Interviewer: Which surface of the target does this antibody Fv cover?

Designer: The target is a bacterial MobA-like NTP transferase domain-containing protein. The Fv covers an aromatic stretch of loop and strand, along with neighbouring loops and helices that mix charged and hydrophobic side chains. All structures and binding effects here come from computation, not measurement.

Interviewer: Numbering runs sequentially along each chain, not by an antibody scheme.

The target is: MTNIPHVLLAAGNSTRMGQPKQLLRWSNKSLIQFQVETILPTTEKLYVILGAYAELIQPLLKNYEVELIQFDEWEKGMGNSLAYGIQQILYSNPTIEGILISLIDQPLVATSHYLNMRATFKKGNNQIIASESGFGWSGVPALFDSYYFDELQKLSGEGGAKLILKKNEADSILINAGNTLIDMDTPEVYRKLLKKFSPQS

The starting Fv is: VH: QLQLQESGPGLVKPSETLTLTCTVSGGSLDNLDYLDVWIRQPPGKGLEWIGHIQLFDKKYYNPSLKSRVTVSVDTSKNQFSLKLNSVAATDTALYYCARLISNENNQQTTIWGQGTLVTVSS VL: QSALTQPASVSGSPGQSITISCTGTSSNIGLGNSVSWYQQHPGKAPELMIYKVSKRPSGVSDRFSGSKSGNTASLTISGLQAEDEADYYCSSIDSDIILVFGGGTKLTVL

What happens with VH Asp33 to Ile in CDR-H1, plus VH Gln108 to Glu in CDR-H3?

Designer: That mutant is predicted to bind more weakly. Both original residues touch target Phe135, and VH Gln108 hydrogen-bonds to the backbone of target Gly134. The mutant cannot be placed reliably, so its contacts are unknown, and neither swap can be blamed alone.

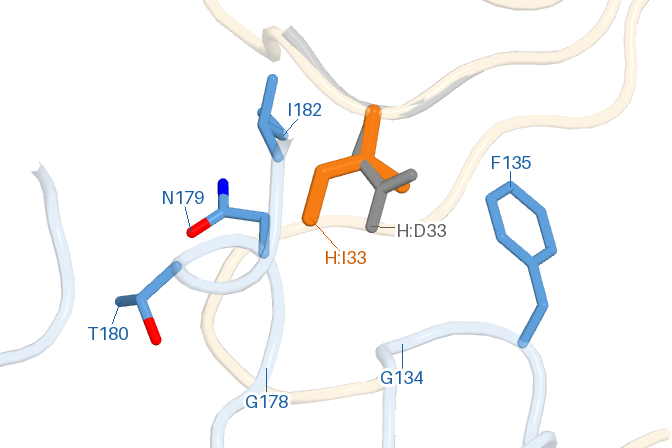
VH Asp33 to Ile, overlaid on the earlier pose near target Phe135 and Asn179, with the old side chain gray, the new orange and the target blue. Throughout, dashed lines are the polar contacts of just the one model drawn; only those that persist from model to model count as bonds in the text.

Interviewer: And VL Ser95 to Phe, in CDR-L3?

Designer: It is predicted to bind far more tightly. Serine hardly reaches the target, whereas phenylalanine lies against target Lys162 and Lys166 and makes a backbone hydrogen bond to Lys162. The ring probably covers the lysines' hydrocarbon stems. This becomes the parent sequence, on which further swaps are made and judged.

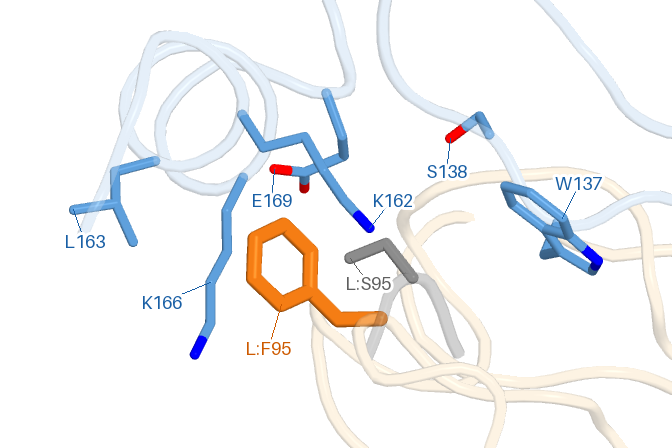
VL Ser95 to Phe, beside target Lys162 and Lys166.

Interviewer: What about VH Leu32 to Asp, in CDR-H1?

Designer: The swap is predicted to be severely damaging. Leucine rests on target Ile182 and Phe197, while aspartate only grazes target Asn179, and the Fv shifts. A charge seems ill suited to that greasy patch.

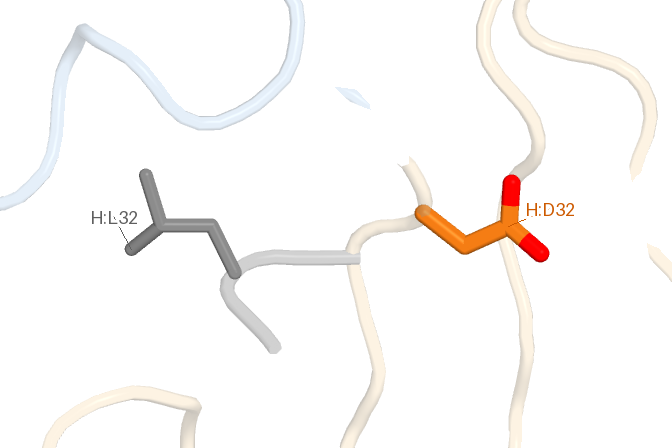
VH Leu32 to Asp, with the parent overlaid on the new pose.

Interviewer: How about VH Leu100 to Val in CDR-H3, with VL Phe95 to Trp?

Designer: Weaker binding is predicted. Valine keeps leucine's contact with target Phe135, and tryptophan keeps both lysines while adding target Ser138 and Leu165. Those contacts don't explain the decline, and either swap could be responsible.

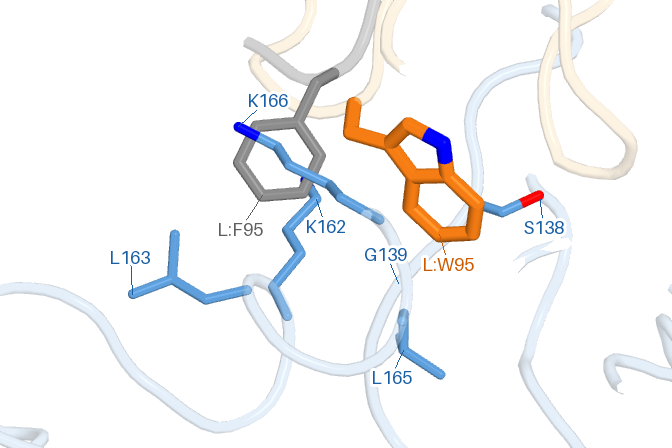
VL Phe95 to Trp, near target Ser138, Lys162, Leu165 and Lys166.

Interviewer: And VH Leu32 to Tyr?

Designer: This mutant is predicted to bind far more weakly. As with aspartate, the Fv shifts and the residue leaves target Ile182 and Phe197, merely brushing Asn179. Tyrosine is uncharged, so leucine's size and shape probably matter too.

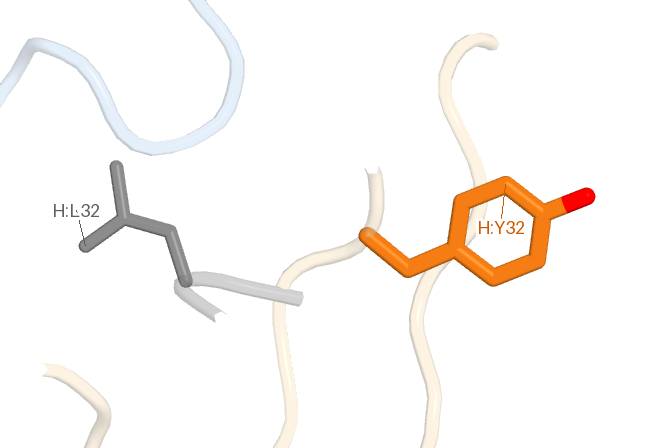
VH Leu32 to Tyr, with the parent overlaid on the new pose.

Interviewer: What of VH Leu29 to Asp in CDR-H1, with VL Leu31 to Ser in CDR-L1?

Designer: Together they are predicted to be advantageous, and both enter the parent sequence. VH position 29 has no stable target contact either way. VL Leu31 touches target Leu165 and Glu169, whereas serine gives up the former and hydrogen-bonds to the latter. A hydroxyl suits a carboxylate, though neither swap is assessed alone.

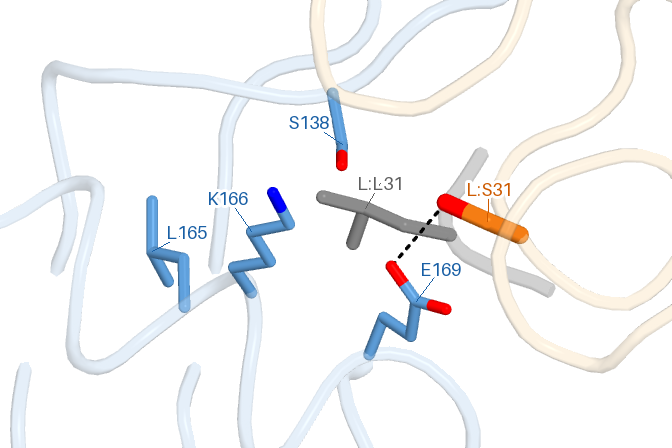
VL Leu31 to Ser, beside target Leu165 and Glu169.

Interviewer: How does VH Asp33 to Thr fare?

Designer: It is predicted to be highly damaging. Threonine keeps target Phe135 and Asn179, even bonding to the latter's backbone, and trades Ile182 for Gly178. But the Fv moves, and VH Leu32 loses target Lys192, Leu193 and Lys196. That loss plausibly outweighs the new bond.

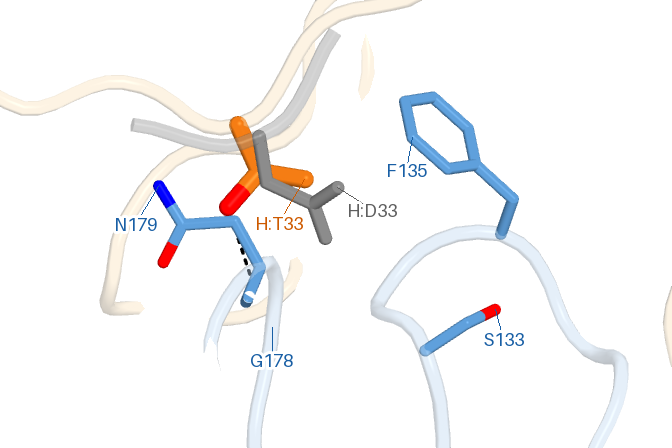
VH Asp33 to Thr, overlaid in the new pose near target Phe135, Gly178 and Asn179.

Interviewer: And VL Phe95 to Gln?

Designer: The mutant is predicted to bind more weakly. In the current parent, the ring spans target Ser138, Lys162, Leu165, Lys166 and Glu169. Glutamine touches Lys166 and hydrogen-bonds to Glu169, apparently a poor exchange for broad packing.

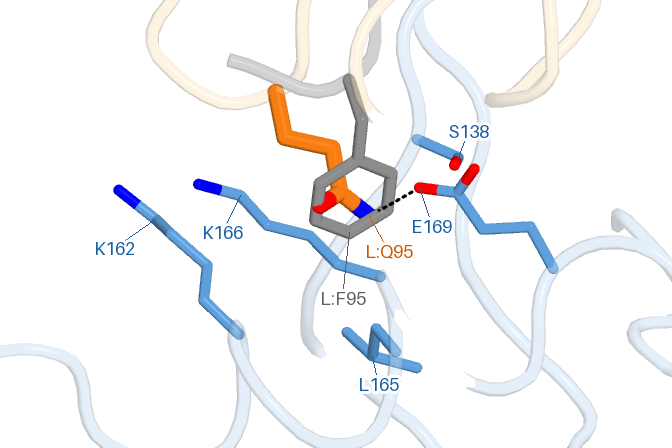
VL Phe95 to Gln, near target Lys166 and Glu169.

Interviewer: What does VH Gln108 to Lys do?

Designer: Much weaker binding is predicted. Lysine preserves the bond to target Gly134 and the contact with Phe135, yet the Fv repositions and VH Leu32 loses target Lys192 and Leu193. The local contacts don't reveal why.

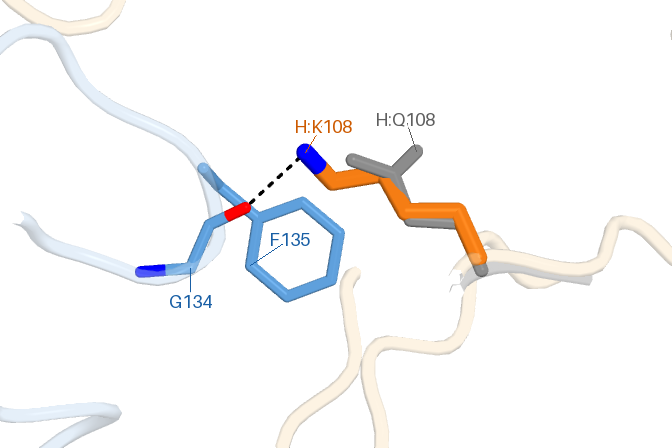
VH Gln108 to Lys, overlaid in the new pose beside target Gly134 and Phe135.

Interviewer: And VH Asp30 to Trp in CDR-H1, with VL Ile97 to Val in CDR-L3?

Designer: The pair is predicted to be tolerated, with no real change, so the parent sequence stays. Aspartate's salt bridge to target Lys196 gives way to a glancing contact, while valine sits on target Trp137 as isoleucine does. That bridge looks dispensable.

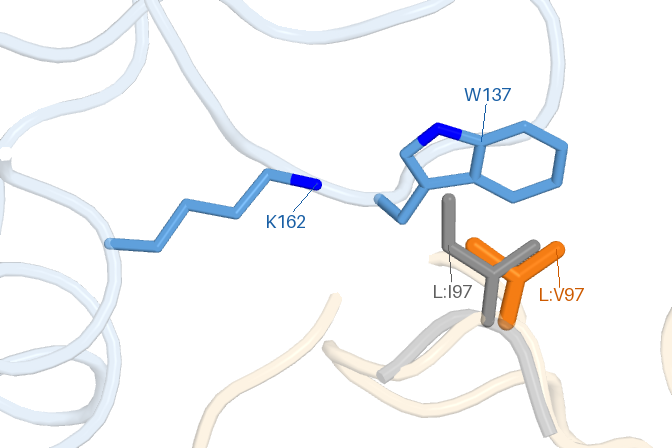
VL Ile97 to Val, near target Trp137 and Lys162.

Interviewer: What about VH Phe56 to Glu, in CDR-H2?

Designer: It is predicted to bind more tightly and becomes the parent sequence. Phenylalanine lies against target Glu188, Val189 and Lys192. Glutamate keeps the lysine contact and adds a salt bridge to it, so charge pairing may suit this helix face better than a ring. Next door, VH Leu55 regains target Ile182.

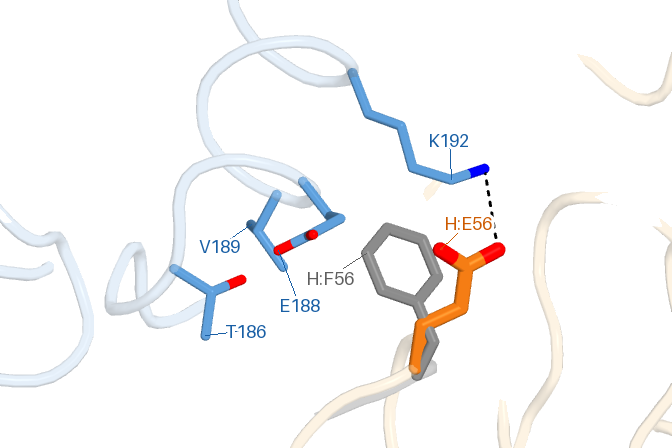
VH Phe56 to Glu, beside target Glu188, Val189 and Lys192.

Interviewer: And VH Glu56 to Ser, with VH Asn103 to Asp in CDR-H3?

Designer: That combination is predicted to be damaging. Serine touches target Asp183 instead of pairing with Lys192, while VH position 103 only skims target Asn179 either way. The lost bridge is a plausible cause, but the swaps aren't separated.

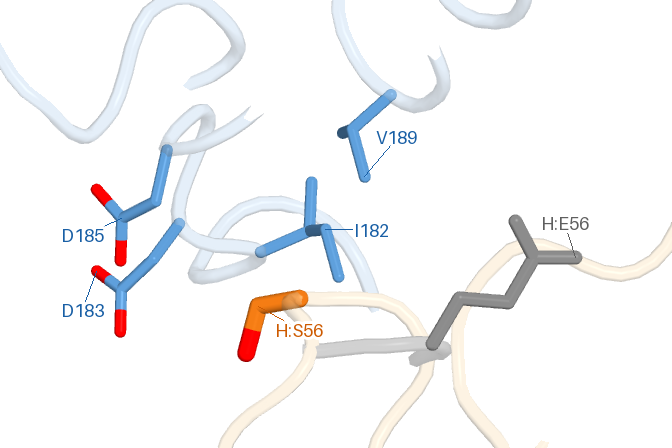
VH Glu56 to Ser, overlaid in the new pose near target Asp183 and Val189.

Interviewer: How about VH Leu55 to Thr, in CDR-H2?

Designer: Binding is predicted to weaken. Leucine nestles against target Ile182 and Val189, while the shorter, more polar threonine scarcely reaches target Arg16. VH Glu56 also loses its bridge, suggesting that leucine helps seat this loop.

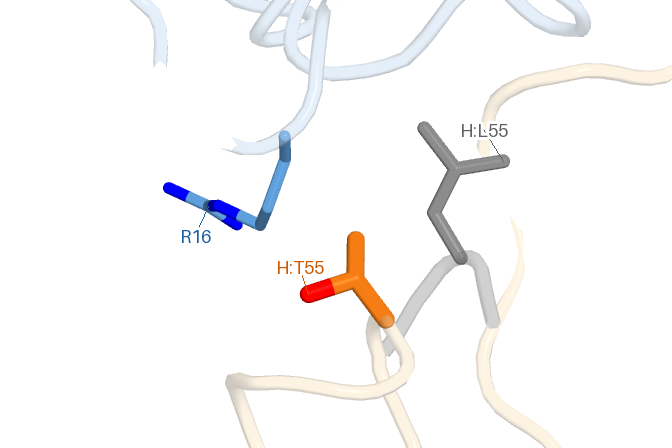
VH Leu55 to Thr, overlaid in the new pose near target Arg16.

Interviewer: And VH Asp30 to Glu?

Designer: It is predicted to bind about equally well, and isn't carried forward. Aspartate's backbone hydrogen bond to target Lys196 fades to a faint contact, again suggesting that this position contributes little.

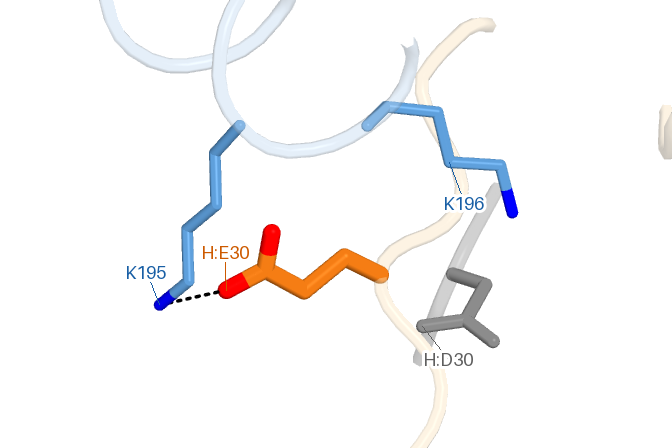
VH Asp30 to Glu, beside target Lys195 and Lys196.

Interviewer: What happens with VL Lys52 to Trp, in CDR-L2?

Designer: This swap is predicted to be damaging. Lysine forms a salt bridge with target Glu132 and touches Phe135 and Gly136. Tryptophan lies against Glu132, Gly134 and Gly136 and bonds to the Gly134 backbone, which apparently doesn't replace the charge pair.

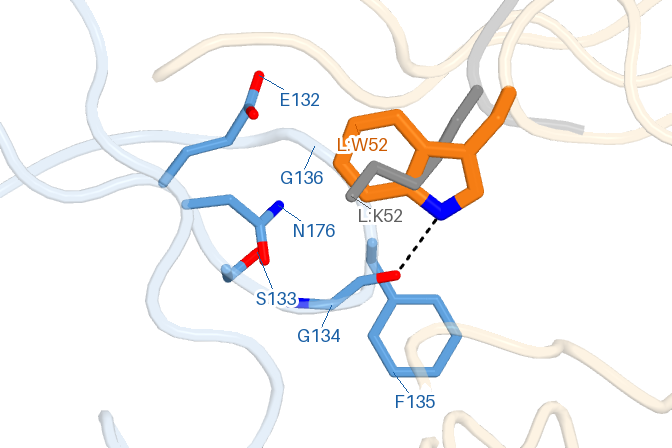
VL Lys52 to Trp, near target Glu132, Gly134 and Gly136.

Interviewer: And VL Phe95 to Asp?

Designer: That mutant is predicted to bind more weakly. The ring's broad contact shrinks to target Glu169 alone, placing two negative charges together. Lost packing and repulsion probably both contribute.

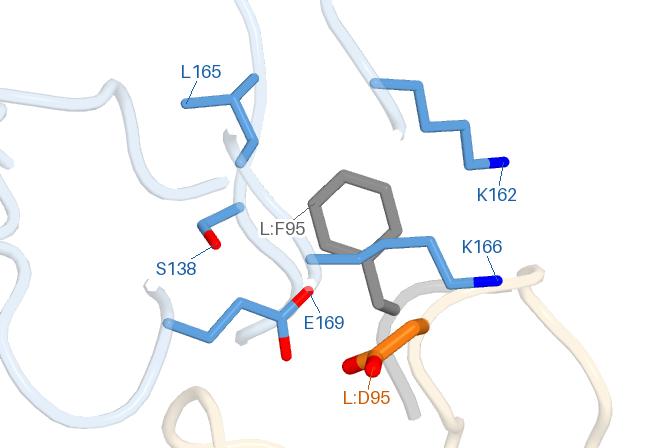
VL Phe95 to Asp, near target Lys166 and Glu169.

Interviewer: Which sequence comes out best overall?

Designer: The one carrying VH Leu29 to Asp, VH Phe56 to Glu, VL Leu31 to Ser and VL Ser95 to Phe. It is predicted to bind far more tightly than the start, with a confidently modelled interface.

Its sequence is: VH: QLQLQESGPGLVKPSETLTLTCTVSGGSDDNLDYLDVWIRQPPGKGLEWIGHIQLEDKKYYNPSLKSRVTVSVDTSKNQFSLKLNSVAATDTALYYCARLISNENNQQTTIWGQGTLVTVSS VL: QSALTQPASVSGSPGQSITISCTGTSSNIGSGNSVSWYQQHPGKAPELMIYKVSKRPSGVSDRFSGSKSGNTASLTISGLQAEDEADYYCSSIDFDIILVFGGGTKLTVL

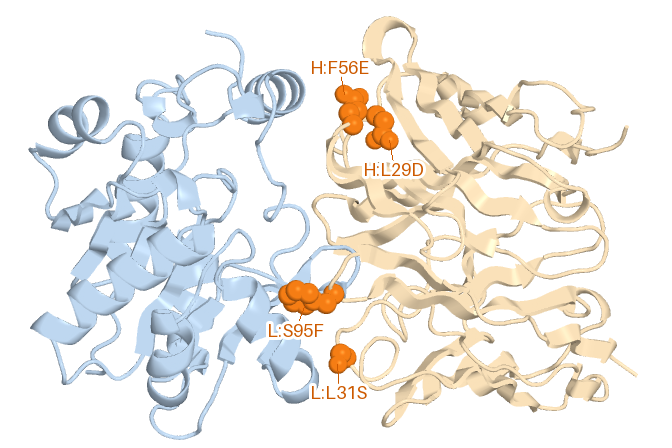
The whole final complex, with the target pale blue, the Fv pale orange and side chains that differ from the start as orange spheres.

Interviewer: So what does this target want from a binder?

Designer: The predictions favor well-fitted hydrophobic anchors: VL Phe95 across the target helix bearing Lys162 and Lys166, VH Leu32 against target Lys192, Leu193 and Lys196, and VH Leu55 on target Ile182 and Val189. Around them they favor complementary charges, with VH Glu56 facing target Lys192 and VL Lys52 facing target Glu132, and possibly a small hydroxyl at VL position 31. They also favor keeping VH Asp33 and Gln108 against target Phe135.

VH position 30 appears permissive. The swaps to avoid are those that make an anchor polar or break either charge pair. The largest predicted losses come at VH positions 32, 33 and 108, where a single swap shifts the whole Fv.